Mutations in a minibinder designed against an anaerobic ribonucleoside-triphosphate reductase activating protein

The target is the anaerobic ribonucleoside-triphosphate reductase activating protein of Sinomicrobium pectinilyticum.

Target sequence: MRNIYSITPFTLLDYPGYPACIIWFAGCNMRCSYCYNPDIVLGKGRLTYAGALDFLRSRRGLLEGVVLSGGECLLHTSVLEFASRVKDLGFLIKVDTNGSRPDVLKALVEESLADYVSLDFKALPDREIAVTGGEYFEDFSKCLNLLLDGSVTFEVRTTVHSGLLQSHDLLRMSFFLAQKGYSGVYYLQKFQRNVLTLGEPGPDREGIDLAALEASPLSIQIRG

Starting binder sequence: MTIVERIIKFLKDELTKVEEKLHRRAREGINDDETRRLKRLEERLMYALFAFIIIKKVLDELNQ

Computed backbone of the complex, before any changes:
């Protein structure tokens, strides 16, 4: 079974402070127009778990972390067994997720298979179809509650494109997070320009208006 | 810190800087000769870092 699209063999940025690799799982259940990984979202897996585990064995003692990412790695319930095998090799695991699979995330957390979670907050209900092509907010809310109620360190981040999310949308999203009890940094990532994307998001005409976000109850940090 | 530990820290710091430059260039859609140079530099720094991690482990074993 070939669930893995590719491996980024080294990063110091995607798991901050830890030399890590990124395992890019094939497929996603969302169709975000700004997604710059269309080949991963639409493509087939190219690597087996056994092949990825062989790579990780060759990096024991050199890498410290493994990032499970991709389109959406939690589409694959088999990720639970893979993560268990990765933990057995002695790696820290960071999970990147769009929050659409609270059942799989719950299992990862309960089995102590995730050391860090990056939870992507795509949009509030009034904008989610425009951003993702579907309705995922209820599942996202469940993932957020799960992480807030648990002990796993996590962060929330949002990719910003001015044609999809305005500053008032971002402000409302930050209040939602705070009302649920989130107190961490809310990361905003800039849309990538001049690259192939999954959809046609339109021109990104304006940057993030930080003055409009001053009313936010959260510390907001822009990446990119 | 030992000399080996200082070298490891230096290599991690330089790798982080190179990776940040590559991320900025990727966000702007830039894939020119400088991007290719930075990718090669990243690979060389990574292998240097791995070599010094191994050296440190050997030195630690010799001191037990």
């Amino acid at each position: 079974m070939r669930n893995i699209y590719s491996i980024t063999p080294f990063t110091l940025l995607d798991y901050p402070g830890y030399p890590a690799c990124i395992i890019w799982f094939a497929g996603c259940n969302m169709r975000c127009s700004y997604c710059y990984n269309p080949d991963i979202v639409l493509g087939k897996g190219r690597l087996t778990y056994a092949g990825a585990l062989d790579f990780l064995r060759s990096r024991r003692g050199l890498l410290e972390g493994v990032v499970l990412s991709g389109g959406e790695c939690l589409l694959h319930t088999s990720v639970l067994e893979f993560a268990s095998r990765v933990k057995d090799l002695g790696f820290l695991i960071k999970v990147d997720t769009n929050g659409s699979r609270p059942d799989v995330l719950k299992a990862l957390v309960e089995e102590s298979l995730a050391d860090y979670v990056s939870l992507d907050f795509k949009a509030l209900p009034d904008r989610e179809i425009a951003v993702t092509g579907g309705e995922y907010f209820e599942d996202f809310s469940k993932c957020l509650n799960l992480l807030l109620d648990g002990s796993v360190t996590f962060e929330v981040r949002t990719t910003v494109h001015s044609g999809l999310l305005q500053s008032h949308d971002l402000l409302r999203m930050s209040f939602f997070l705070a009302q649920k009890g989130y107190s961490g940094v809310y990361y905003l990532q800039k849309f990538q320009r001049n690259v192939l994307t999954l959809g046609e998001p339109g021109p990104d005409r304006e940057g993030i208006d930080l003055a409009a976000l001053e009313a936010s109850p959260l510390s907001i940090q822009i990446r990119g | 810190m030992t000399i080996v530990e200082r070298i490891i820290k230096f290599l991690k710091d330089e790798l982080t800087k190179v990776e940040e430059k590559l991320h900025r260039r990727a966000r702007e859609g830039i894939n020119d000769d400088e991007t290719r140079r930075l990718k090669r530099l990243e690979e060389r720094l990574m292998y240097a870092l791995f070599a010094f991690i191994i050296i440190k482990k050997v030195l630690d074993e010799l001191n037990q």

All structures and outcomes here come from computational prediction, and none is measured in an assay.

(1) The first mutant combines H23W and F50W in the starting binder, the initial working design. Binder His23 touches target Leu13, and binder Phe50 sits among target Phe10, Arg59, Leu62 and Leu63. Computed binding goes down sharply, and the mutant is dropped. The model cannot place it reliably on the target. Tryptophan may be too large for the space around position 50, but either mutation could be responsible.

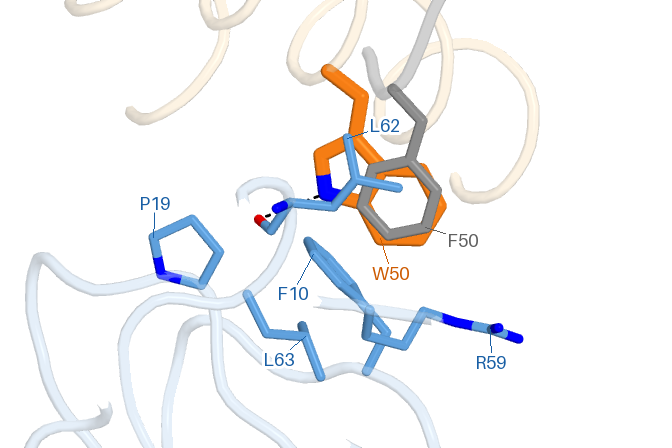
F50W with target Phe10, Pro19, Arg59, Leu62 and Leu63; in close-ups the old side chain is gray, the new one orange and target residues blue. Throughout, dashed lines are the polar contacts of just the one model drawn; the discussion ignores those that don't recur across predictions.

(2) T16I is paired with H23K. Binder Thr16 only grazes target Leu12 and Leu13, while His23 rests on Leu13. The calculation favors this mutant, which becomes the working design. Ile16 settles against target Leu12, and Lys23 keeps the Leu13 contact while forming a salt bridge with target Asp14. Binder Lys12 also shifts from target Pro19 to Leu12. Better hydrophobic cover and the new charge pair are both plausible causes.

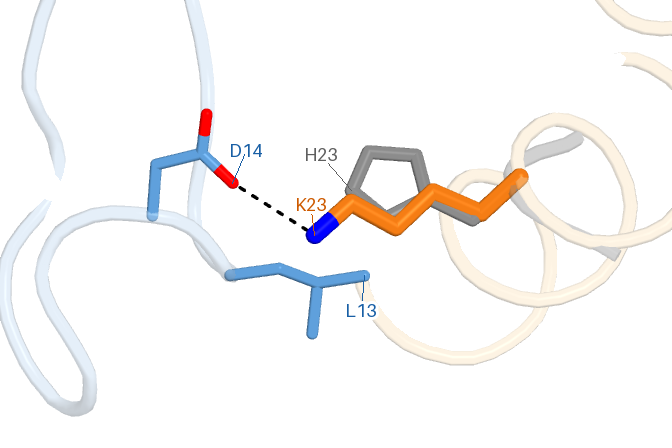
H23K with target Leu13 and Asp14.

(3) E19L and E20P alter neighbors in the binder's first helix. Glu19 hydrogen-bonds to target Thr11 and the Leu12 backbone, touches Thr11 and Leu13, and lies near the like charge of Asp14; Glu20 touches target Leu13. This mutant is far less likely to bind, by the model, and is set aside. No dependable complex emerges. Leucine cannot make the glutamate's hydrogen bonds, and proline tends to break a helix, so both are suspect.

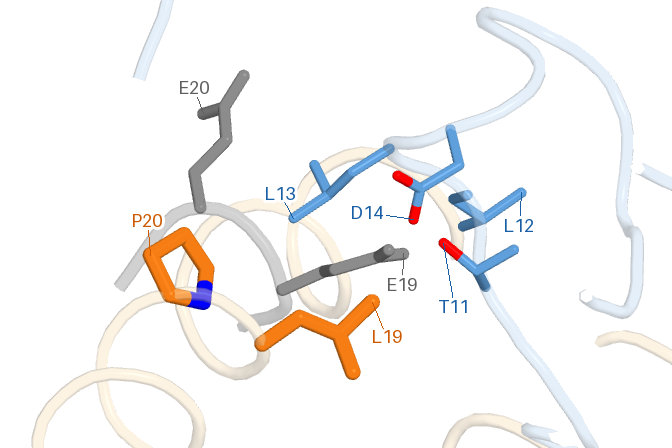
E19L and E20P with target Thr11, Leu12, Leu13 and Asp14.

(4) Next come I16W and R27D. Binder Ile16 contacts target Leu12. Binder Arg27 lies against target Lys190, despite their shared charge, and against Gln192 and Gly224, with hydrogen bonds to the Arg193 and Gly224 backbones. The pair is predicted to be harmful and is not kept. Trp16 spreads across target Leu12, Leu13 and Pro16, while binder Lys12 loses Leu12. Asp27 gains a hydrogen bond to Gln192 but loses the Lys190 contact and the bond to Gly224. The indole may be too bulky, or the aspartate too short.

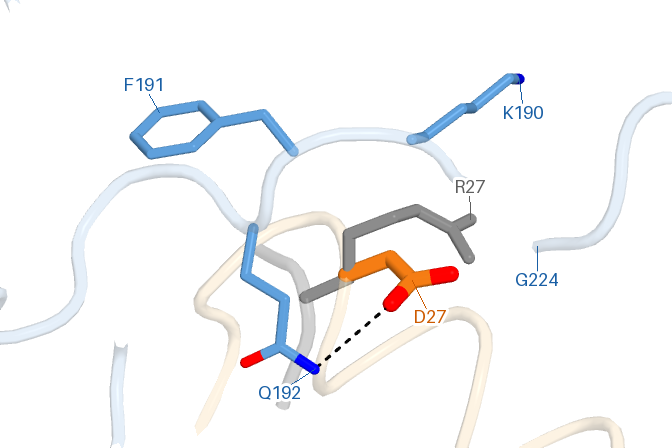
R27D with target Lys190, Phe191, Gln192 and Gly224.

(5) E19V and K23S replace the binder glutamate bonded to target Thr11 and Leu12 and the lysine paired with target Asp14. Computed binding falls steeply, leaving the working design unchanged. The mutant's position on the target is uncertain. Both new side chains are short and less suited to a helix, and a second large loss involving Glu19 suggests that its hydrogen bonds matter.

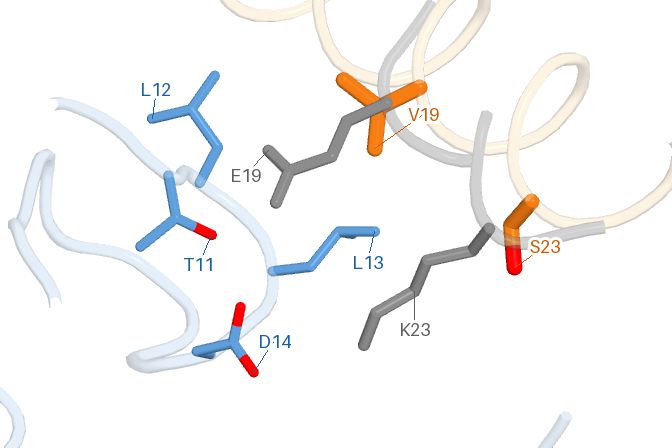
E19V and K23S with target Thr11, Leu12, Leu13 and Asp14.

(6) This mutant carries I16M and E28L. Binder Ile16 rests on target Leu12, and Glu28 has a backbone hydrogen bond with target Asn194. The calculation disfavors it, and neither mutation is retained. Met16 reaches both target Leu12 and Leu13, while Leu28 loses the hydrogen bond and only skims Arg193 and Asn194. That lost bond may explain the decline, or compact isoleucine may fit position 16 better than longer side chains.

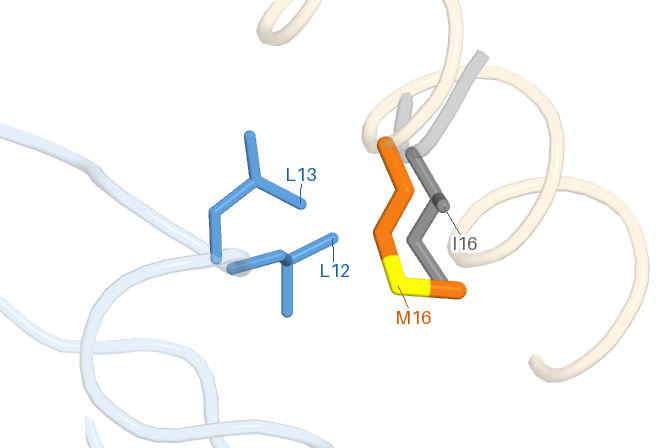
I16M with target Leu12 and Leu13.

(7) E20L accompanies A26S. Binder Glu20 touches target Leu13, and Ala26 lies at the fringe of target Gln192, Arg193 and Val195. The mutations are predicted to be harmless but bring no gain, so the working design stands. Leu20 and Ser26 keep their predecessors' contacts; binder Glu19 adds contact with target Leu12, and Arg27 loosens against target Gly224. Position 20 apparently does not need an acid.

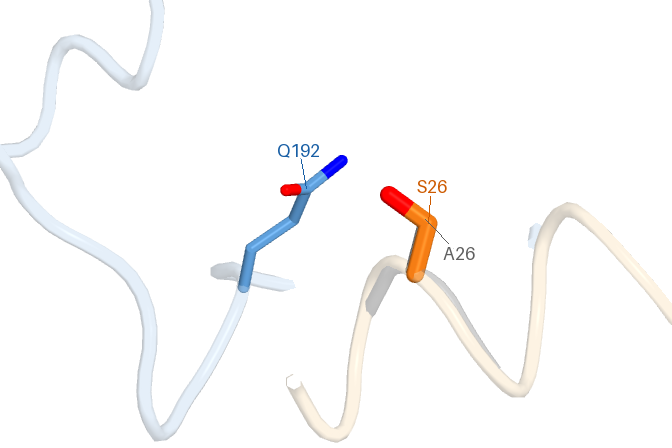
A26S with target Gln192.

(8) E20R and E42F replace a binder glutamate on each helix, the first touching target Leu13 and the second just brushing target Phe10. Computed binding goes up, and both mutations enter the working design. Arg20 still lies on Leu13, Phe42 now rests against Phe10, and binder Glu19 is no longer close to target Asp14. An aromatic partner for Phe10 and less negative charge near Asp14 could each help, and their shares cannot be separated.

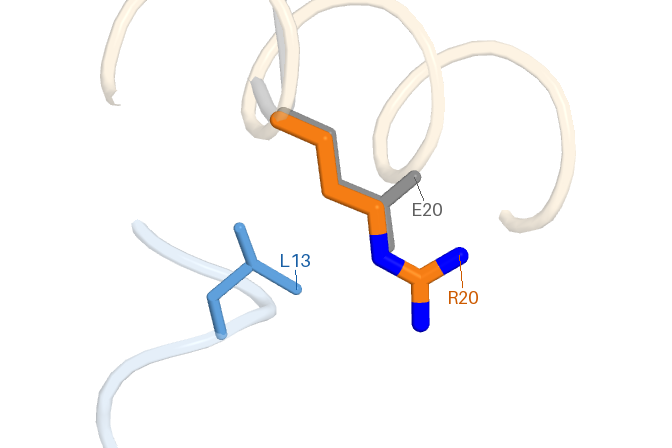
E20R with target Leu13.

(9) A26H and R27Y change the end of the first helix. Binder Ala26 lightly meets target Gln192, Arg193 and Val195, while Arg27 contacts target Lys190, Gln192, Arg193 and Gly224. The mutant is about as likely to bind, by the model, and is not adopted. His26 remains peripheral. Tyr27 loses Lys190 but hydrogen-bonds to target Gln189, stays against Gln192 and Gly224, and keeps the backbone bond with Arg193, so the exchanges may roughly balance.

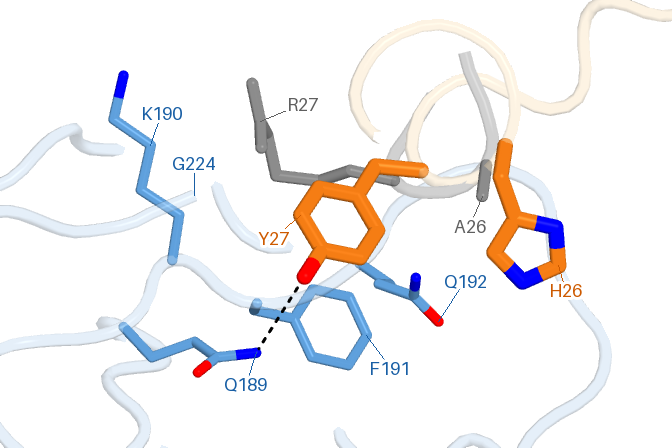
R27Y and A26H with target Gln189, Lys190, Phe191, Gln192 and Gly224.

(10) L15Q and L49V affect two binder leucines that touch target Phe10, with Leu15 also meeting target Leu12. They are strongly disfavored by the calculation and discarded. Gln15 keeps both contacts, but Val49 makes no lasting contact with the target. A polar amide is probably a poor partner for these hydrophobic residues, and the shorter valine may leave a gap beside Phe10.

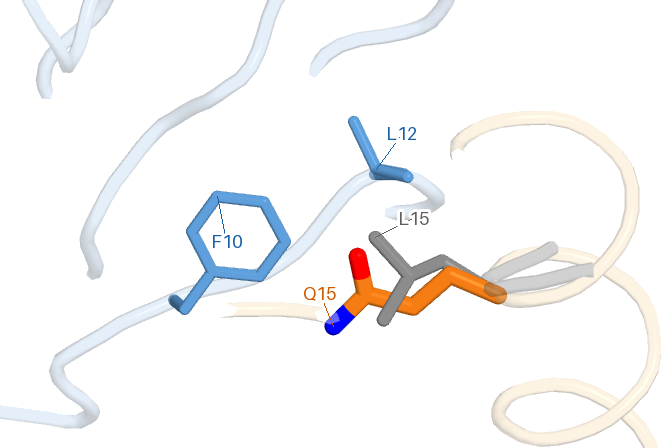
L15Q with target Phe10 and Leu12.

(11) L15P is combined with K57F. Binder Leu15 spans target Phe10 and Leu12, and Lys57 lies against target Gly61, hydrogen-bonding to its backbone. The combination is predicted to be very harmful and is rejected. Pro15 retains only Leu12, and Phe57 has no stable target partner. Nearby contacts rearrange: binder Lys12 leaves target Leu12 for a salt bridge with Glu64, binder Leu49 reaches target Pro19, and binder Glu19 approaches target Asp14 again. Proline plausibly distorts the helix while uncovering Phe10.

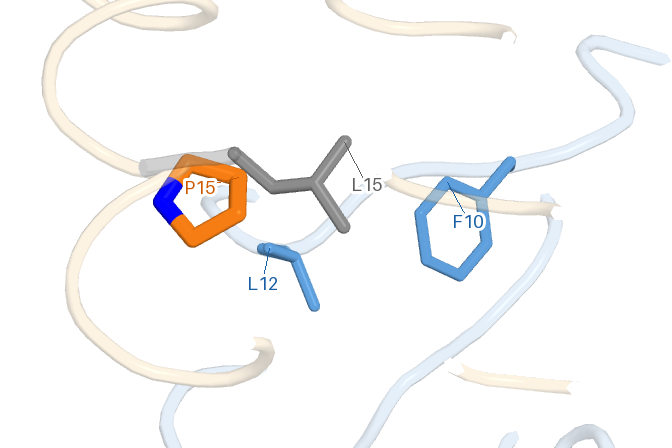
L15P with target Phe10 and Leu12.

(12) E19L now appears with K57Y. Binder Glu19 hydrogen-bonds to target Thr11 and the backbones of Leu12 and Leu13, and Lys57 bonds to target Gly61. By the model, the mutant is much less likely to bind, and the working design stays. No trustworthy binding arrangement is found. Removing Glu19 probably leaves polar groups on the target loop without a partner, though this pair alone cannot exclude an effect of Tyr57.

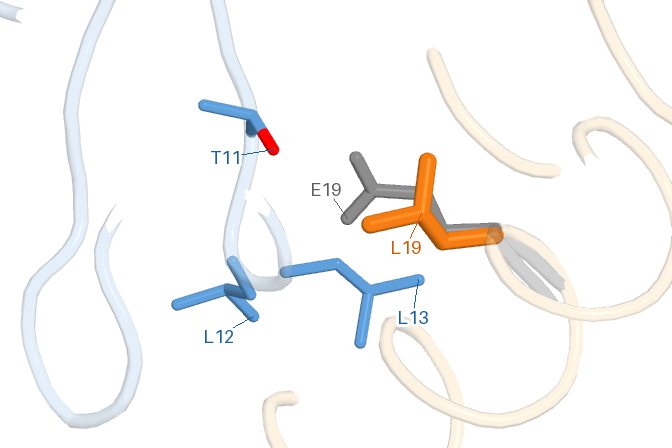
E19L, laid onto the working design's pose, with target Thr11, Leu12 and Leu13.

(13) K23E is tested with K57Y. Binder Lys23 touches target Leu13 and pairs with Asp14, while Lys57 contacts target Gly61. Computed binding is essentially unchanged, and the mutant is not carried forward. Glu23 faces the like charge of Asp14, and Tyr57 holds no persistent contact. The contacts do not explain this tolerance, but both lysines appear dispensable. By inference, E19L accounts for the loss in mutant 12, and T16I may underlie much of the gain in mutant 2.

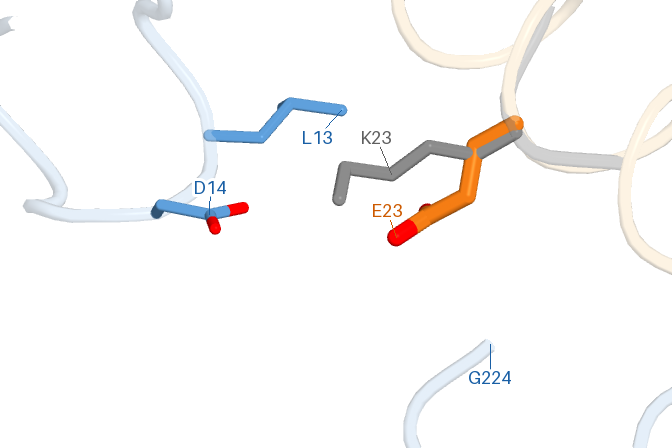
K23E with target Leu13, Asp14 and Gly224.

(14) In L15E with K23L, the replaced binder residues are the leucine on target Phe10 and Leu12 and the lysine on target Leu13 and Asp14. The calculation heavily disfavors the pair, which is abandoned. The complex cannot be modelled with any certainty. Since position 23 tolerates even charge reversal, the likelier cause is the cost of burying Glu15 against hydrophobic side chains.

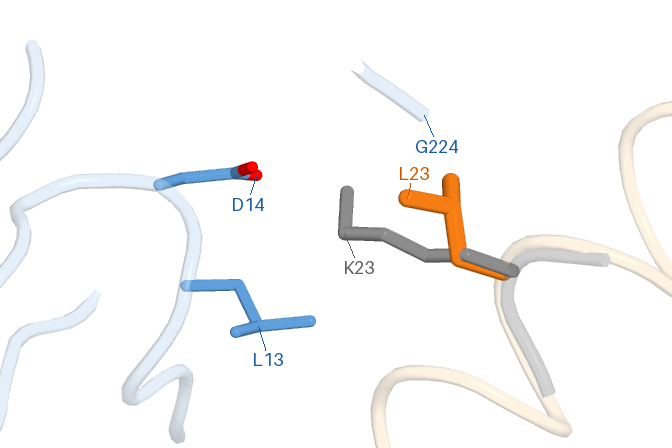
K23L, laid onto the working design's pose, with target Leu13, Asp14 and Gly224.

(15) L15K and F42L change two binder contacts with target Phe10, the first shared with target Leu12. Computed binding drops greatly, so both original residues remain. Again the binder has no well-defined placement. Leu42 is still hydrophobic, whereas Lys15 brings charge into a nonpolar patch. With glutamine, proline and glutamate also faring badly at position 15, losing that leucine is the more probable cause.

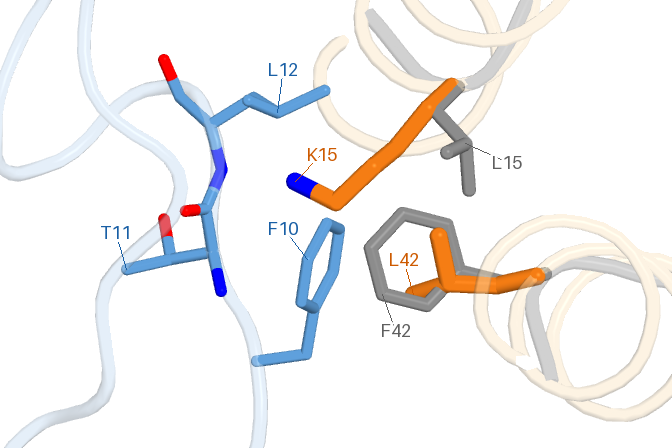
L15K and F42L, laid onto the working design's pose, with target Phe10, Thr11 and Leu12.

(16) G29M is joined by K57S. Binder Gly29, in the loop between the helices, shares a backbone hydrogen bond with target Arg193, and Lys57 bonds to target Gly61. The predicted effect is neutral, and the working design is kept. Met29 lies against target Asn194 and Val195, while Ser57 has no regular contact. The backbone bonds of binder residues 27 to 29 disappear, as does Arg27's packing against target Gly224. The methionine may compensate, or those bonds may contribute little.

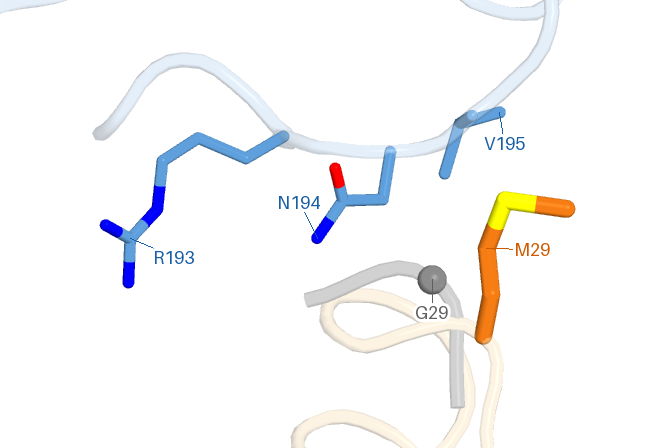
G29M with target Arg193, Asn194 and Val195.

(17) A26L is paired with R27Q. Binder Ala26 sits loosely by target Gln192, Arg193 and Val195, and Arg27 contacts target Lys190, Gln192, Arg193 and Gly224. The calculation neither favors nor disfavors the mutant, and it is not taken up. Leu26 only brushes Val195, Gln27 retains just Gln192, and binder Lys23 leaves target Leu13. Losing these contacts at no clear cost suggests that this edge of the interface is secondary.

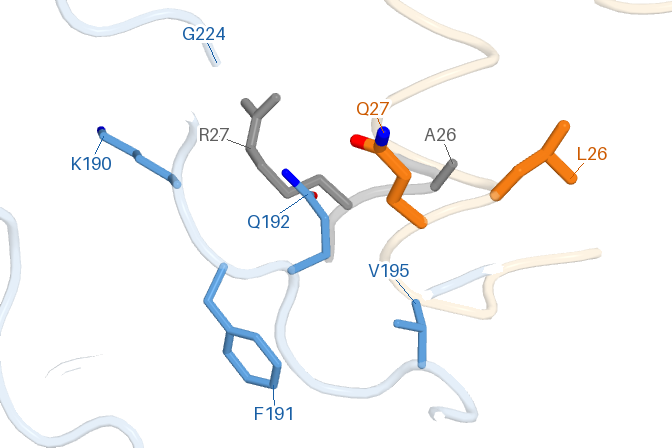
R27Q and A26L with target Lys190, Phe191, Gln192, Val195 and Gly224.

The best design overall is mutant 8, which carries T16I, E20R, H23K and E42F. By the model, it is far more likely to bind than the starting binder, and its interface is predicted with confidence.

Final binder sequence: MTIVERIIKFLKDELIKVERKLKRRAREGINDDETRRLKRLFERLMYALFAFIIIKKVLDELNQ

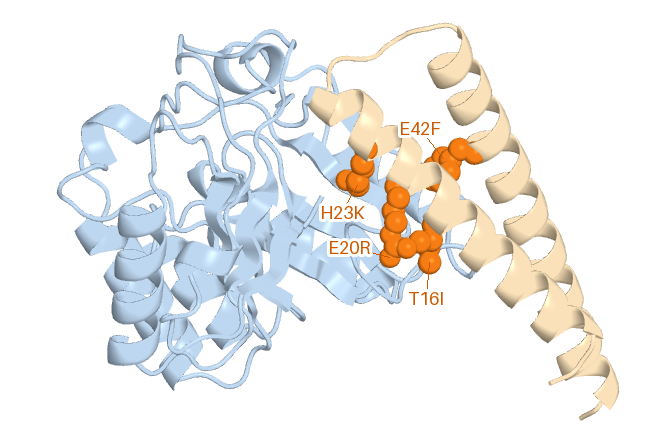
The final complex, with the target pale blue, the binder pale orange and side chains that differ from the start as orange spheres.

The predictions favor a binder that covers the target loop from Phe10 to Leu13 with hydrophobic side chains and satisfies its polar groups. Binder Leu15, against target Phe10 and Leu12, and binder Glu19, bonded to target Thr11 and the loop backbone, appear most important: every mutant lacking either fares far worse, although each also carries a second mutation. The favored design adds isoleucine at position 16 against target Leu12 and phenylalanine at 42 against target Phe10, alongside binder Met46, Leu49 and Phe50. Binder Phe50, Ile53 and Ile54 cover target Leu62, though the last two are untested.

Long, basic side chains at binder positions 20 and 23 fit over target Leu13, but the salt bridge to Asp14 seems optional. Binder positions 26, 27, 29 and 57 accept some quite different residues with little predicted effect. The calculations argue against polar or charged residues at 15, nonpolar residues at 19 and proline within the first helix. Less certainly, they also disfavor longer side chains at 16, a smaller one at 49 and tryptophan at 50.